The starting design was a 125-residue nanobody set against a plasmid stabilization protein from Flavobacterium sp.

Target: MEIIFMNSYLRALKKIKNADLILDLNKAIENVENAVTFSEILNVKKLSGFSNCYRIKVNNYRIGLVLDNNVITFVQFEHRKDIYKKFP

Starting nanobody: QVQLVESGGGSVQAGGSLRLSCAASGKTSRIKAMGWFRQAPGKEREGVAALNTGSGRTYYADSVKGRFTVSLDNAKNTVYLQMNSLKPEDTALYYCAASRYPVDDDLAISLFAYWGQGTQVTVSA

Predicted starting complex, target first:
């Protein structure tokens, strides 16, 4: 799968200091990088009310994703209570 | 996945120089940046220098600008840190790190997924 990391995602990631969260996030990204098809990606849910918007669960955090033409774009990373204020 | 092996640490008196090396192996095509972090006893791990493997752009912590140089040997997937004019405050465990992101101007620890075991640099007064 082709992957794009938006600056909004990178800015959110830079703020994270918790080592265990960083480790779990890296495992989740490796799952995406190694997936041949979108259906192979773990802990994914589609967001209701939005076209092609998904999230990946990482502990109490969420990665906001957009899928378009087999390209996965990482848009946001935020705590589960805050992610939907910023994503989509 | 990606393995990083550092070498070149040691002891030197203030004003001296050391060169650190870090060889990457495994799925190295996923590496978009390589860099160096350090941690002194009782302190937080801090970014020292990074290099974008595609563009060749480099970034340095203010405390090392003009004294340290990061470089890349693309053929060997090896990043180097040339450390000149060393000071006692440079004493730390130095870690090689690699990122899946094209890091140009930030040394945030969260951007780096792959880490070496560290090599000790000791600078005596």
């Amino acid at each position: 799968m082709e992957i794009i990391f938006m600056n909004s995602y990178l800015r959110a990631l830079k703020k994270i200091k918790n080592a265990d969260l960083i480790l779990d996030l890296n495992k989740a990204i490796e799952n995406v990088e190694n997936a041949v098809t979108f259906s192979e990606i773990l802990n994914v849910k589609k967001l209701s009310g939005f076209s092609n918007c998904y999230r990946i669960k990482v502990n109490n955090y969420r990665i906001g994703l957009v899928l378009d033409n087999n390209v996965i774009t990482f848009v946001q990373f935020e705590h589960r209570k805050d992610i939907y204020k910023k994503f989509p | 996945q990606v393995q990083l092996v550092e070498s070149g640490g040691g002891s030197v008196q203030a004003g001296g120089s050391l060169r650190l090396s870090c060889a990457a192996s495994g799925k190295t095509s996923r590496i978009k940046a390589m860099g160096w972090f350090r941690q002194a006893p009782g302190k937080e791990r801090e970014g020292v220098a990074a290099l974008n493997t595609g563009s060749g752009r480099t970034y340095y912590a203010d405390s090392v600008k003009g004294r340290f140089t990061v470089s890349l040997d693309n053929a060997k997937n090896t990043v180097y840190l040339q450390m000149n004019s060393l000071k006692p405050e440079d004493t730390a465990l130095y870690y090689c790190a690699a990122s899946r992101y094209p890091v140009d101007d930030d040394l945030a620890i969260s951007l780096f997924a792959y880490w070496g075991q560290g090599t000790q640099v000791t600078v005596s007064a």

The nanobody met a largely helical surface, mainly through CDR3. With each chain numbered sequentially rather than by an antibody scheme, its Y101 lay among target F5, Y9, L10 and L13, while its D106, A108 and L111 gathered around target K14. Binder S110 sat against target L13 and I22, and binder R30 and R100 formed salt bridges with target E33. All structures and binding effects described here were predicted by computation, not measured in a laboratory.

The CDR1 substitution R30L ranked lower than the starting design. Arginine had paired with target E33 and hydrogen-bonded to both its backbone and target N34. Leucine, which has no charged or polar side-chain group, only grazed E33.

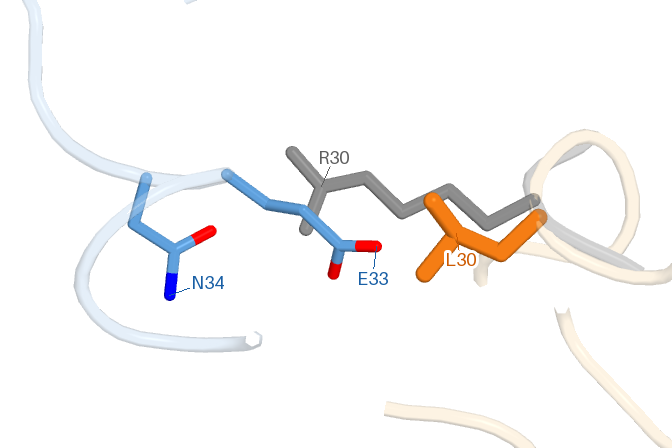
R30L beside target E33 and N34, with the old side chain gray, the new one orange and target residues blue. The close-ups each come from a single predicted structure, whose polar contacts are dashed; the discussion ignores those that don't recur across predictions.

A113L, in CDR3, came out behind in the prediction. Leucine rested on target N26 as alanine had, but binder R100 lost contact with target F5, suggesting that the added bulk disturbed the loop.

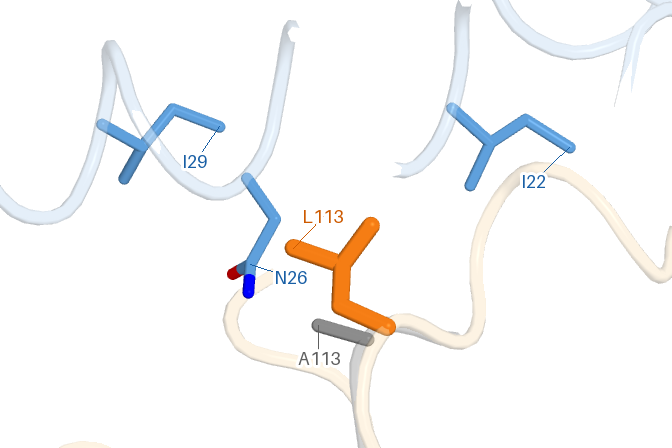
A113L with target I22, N26 and I29.

The Y101H variant ranked below the start. Histidine still met target F5 and L10, but gave up tyrosine's packing on Y9 and L13 and its hydrogen bond to Y9. A new salt bridge from binder D104 to target K14 apparently did not compensate.

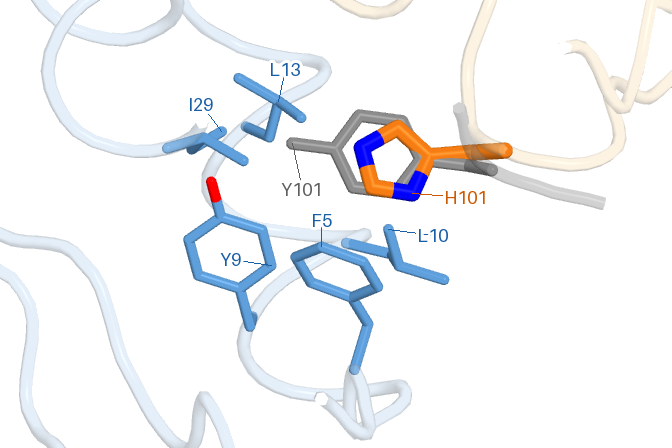
Y101H among target F5, Y9, L10, L13 and I29.

S110E fell far behind. Serine had fitted against target L13 and I22, hydrogen-bonding to the L13 backbone. The variant could not be placed reliably, but a longer, charged side chain that cannot donate a hydrogen bond probably suits this spot poorly.

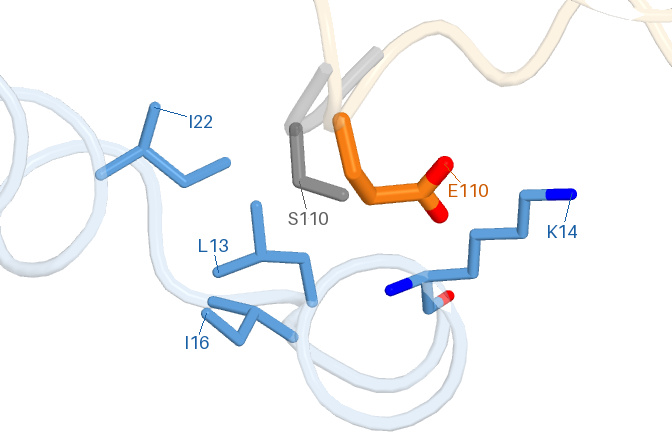
S110E near target L13, K14, I16 and I22.

N52D+R100H came out ahead and became the current lead. Position 52, in CDR2, had no steady target contact in either form. H100 kept arginine's packing on target I29 and E33 and replaced the salt bridge with a hydrogen bond, releasing target F5 and N26. Elsewhere, binder Y101 reached target I29, binder D104 paired with target K14, and binder Y114 hydrogen-bonded to target E30. The shorter side chain may have let CDR3 settle differently, although neither substitution was tested alone.

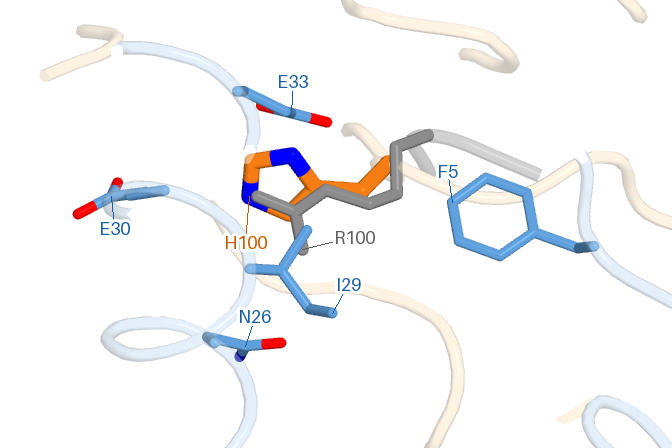
R100H with target F5, N26, I29, E30 and E33.

Added to that lead, A108S+F112L ranked much lower. L112 gained packing on target L13 and I22, whereas phenylalanine had only brushed target N26. However, S108 scarcely reached target K14, on which alanine had rested, and binder L111 lost that contact too. Looser packing around the lysine may have been the cost, but either substitution could have caused it.

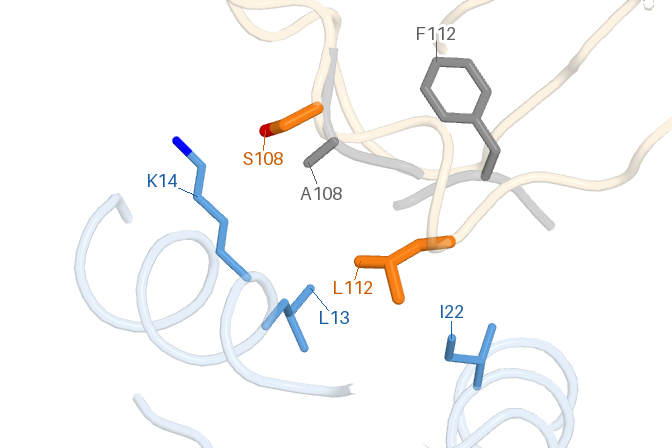
A108S+F112L beside target L13, K14 and I22.

P102D+D106W finished far behind the current lead. The proline had lain against target F5, and the aspartate had paired with target K14. No dependable arrangement emerged for the variant, which both put a charge beside an aromatic ring and removed a partner of the lysine.

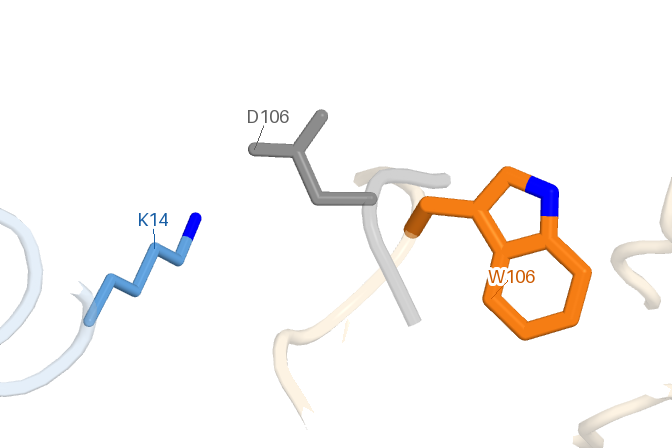
D106W next to target K14.

Y101H, now made on the N52D+R100H background, ranked higher and was carried forward. This time histidine retained the packing on target F5, Y9, L10 and L13 and the hydrogen bond to Y9, losing only I29. Binder P102 also reached target L10, and binder R30 regained a hydrogen bond to the backbone of target E33. The reversal suggests that the smaller ring's fit depended on its surroundings, plausibly the adjacent H100.

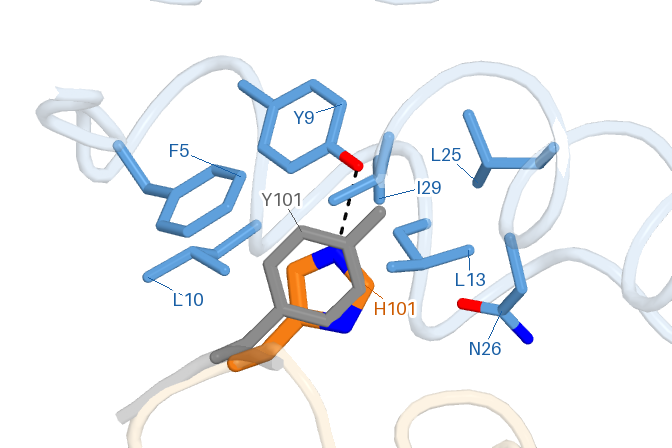
Y101H with target F5, Y9, L10, L13, L25, N26 and I29.

With A108D, the design dropped far behind in the prediction. Alanine had packed against target K14, and although aspartate might seem a natural partner for lysine, no reliable complex resulted. The site may need a small nonpolar group, particularly with the acidic binder residues D104 and D106 already nearby.

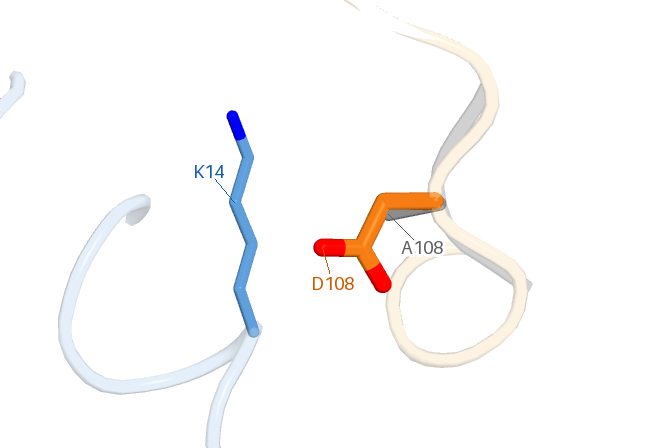
A108D beside target K14.

R30E+F112Y ranked far below the current lead. E30 lost arginine's hydrogen bonds to the backbones of target M1 and E33 and brought a negative charge close to E33. Position 112 remained marginal to the interface. Repulsion is the likelier explanation, though the pair does not isolate it.

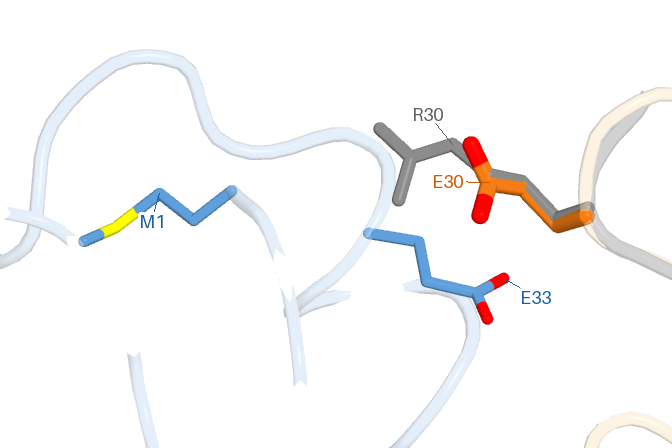
R30E with target M1 and E33.

S110A+Y114F came out behind by a wide margin. Each substitution removed a hydroxyl group: A110 no longer hydrogen-bonded to the backbones of target L13 and K14, nor F114 to target E30. Both still touched the target, so packing apparently could not replace one or both polar interactions.

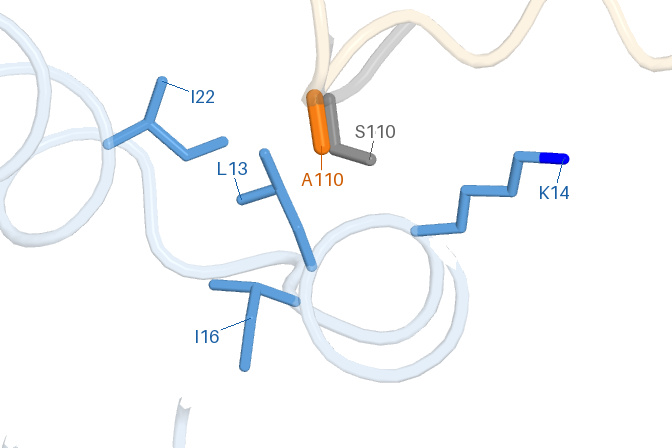
S110A near target L13, K14, I16 and I22.

D104N ranked much lower. Its salt bridge to target K14 became a neutral hydrogen bond, and binder S110 lost its bond to the K14 backbone. Because asparagine is nearly the same shape as aspartate, the result points to the charge.

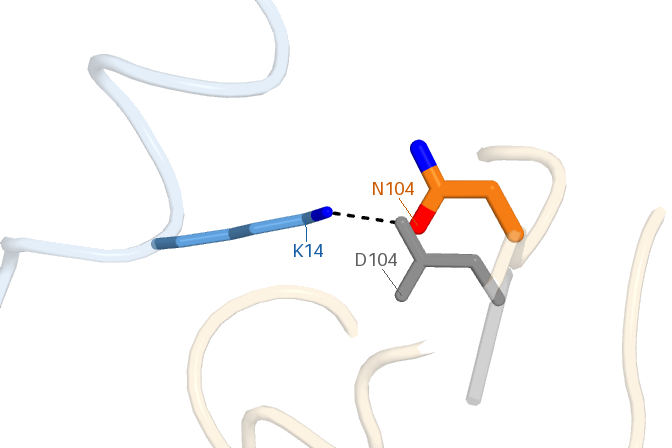
D104N with target K14.

L111I left the design far behind the current lead. Leucine had covered target L13 and K14, whereas isoleucine reached only L13. Branching closer to the backbone probably spoiled the fit, even though size and hydrophobicity were preserved.

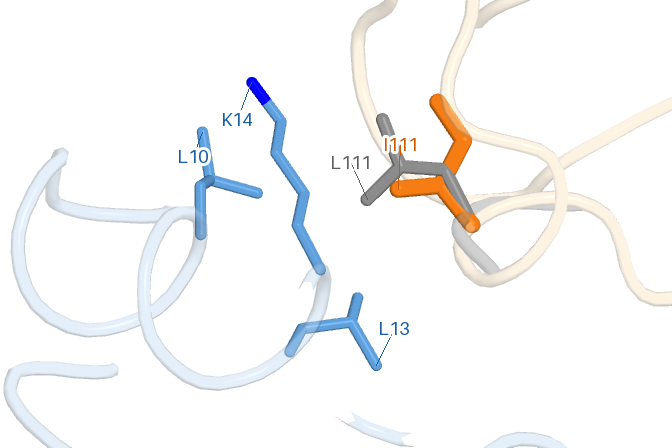
L111I beside target L10, L13 and K14.

G54K, in CDR2, came out ahead and joined the current lead. Neither residue touched the target steadily. Binder K32 gained packing on target F5 and binder S110 on target L13, while binder R30 and S110 each lost a hydrogen bond to the target backbone. These shifts do not clearly explain the gain.

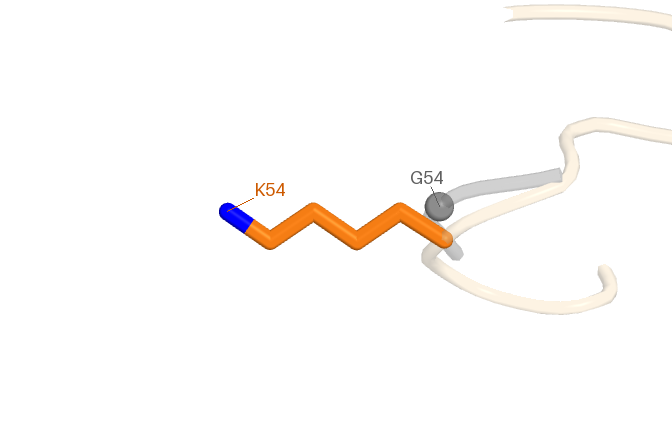
G54K, with no target residue close enough to be drawn.

On this background, P102A ranked far lower. The proline ring had packed against target F5 and L10, but alanine made no lasting contact, and binder K32 also left F5. Proline probably supplied nonpolar surface and may have helped hold the loop's shape.

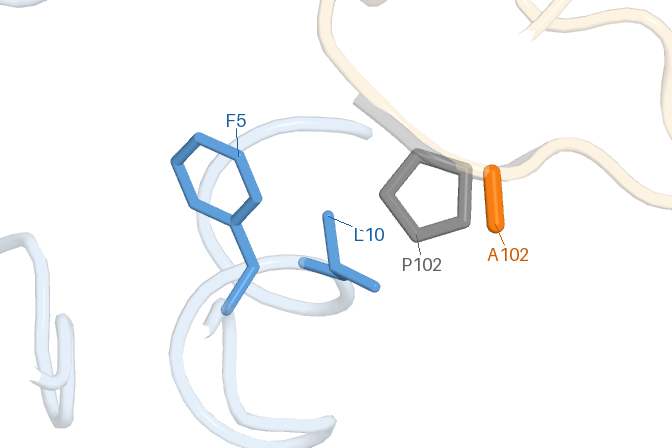
P102A with target F5 and L10.

D104N, repeated with K54 present, came out behind again, though less severely. Once more a hydrogen bond replaced the salt bridge to target K14, and added packing by binder D106 on that lysine apparently did not make up for the charge.

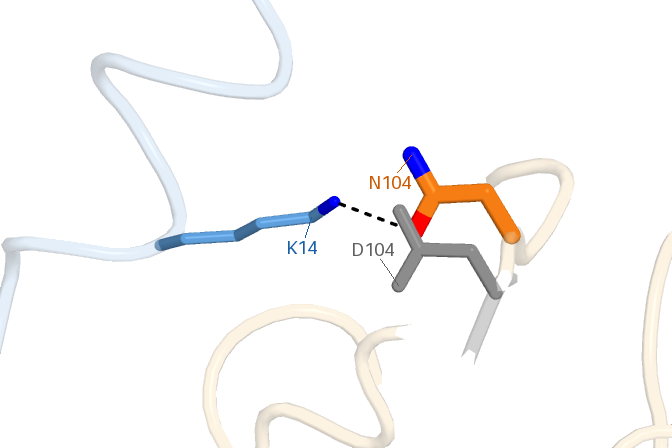
D104N next to target K14.

S110Y ranked far below the current lead. Tyrosine kept contact with target I22 but lost both packing and the backbone hydrogen bond at target L13. Binder Q1, K32 and H101 also lost contacts, suggesting that the large ring shifted the nanobody as a whole.

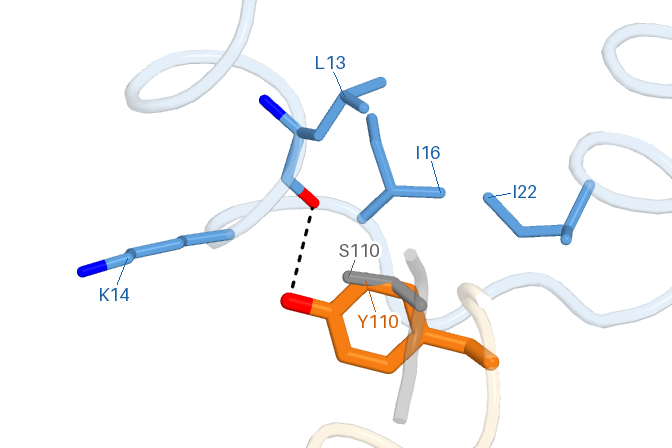
S110Y among target L13, K14, I16 and I22.

The best design overall carried N52D+G54K+R100H+Y101H and came out far ahead of the start, with a confidently predicted interface.

Final nanobody: QVQLVESGGGSVQAGGSLRLSCAASGKTSRIKAMGWFRQAPGKEREGVAALDTKSGRTYYADSVKGRFTVSLDNAKNTVYLQMNSLKPEDTALYYCAASHHPVDDDLAISLFAYWGQGTQVTVSA

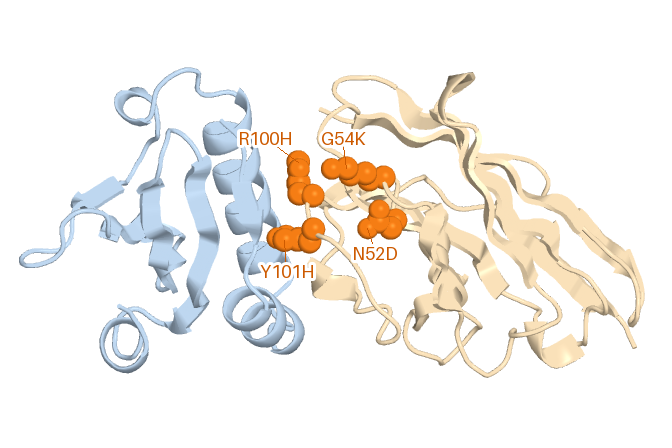
The whole final complex, with the target pale blue, the binder pale orange and side chains that differ from the start as orange spheres.

Against this target, the predictions favored a closely fitted CDR3. Binder H101 and P102 covered the nonpolar patch around target F5 and L10, with histidine preferred to tyrosine at 101 only once N52D+R100H was present. Around target K14, the preferred arrangement combined negative charge at binder 104, supported by D106, with packing from a small A108 and from leucine at 111. Binder 110 did best as serine, small enough to fit and able to hydrogen-bond to the target backbone. The acidic target residues E30 and E33 were best met by arginine at binder 30 and the hydrogen-bonding H100 and Y114. The predictions disfavored added bulk at binder 110 or 113, acidic side chains at 108, 110 and probably 30, and even conservative substitutions that removed the charge at 104 or moved the branch at 111.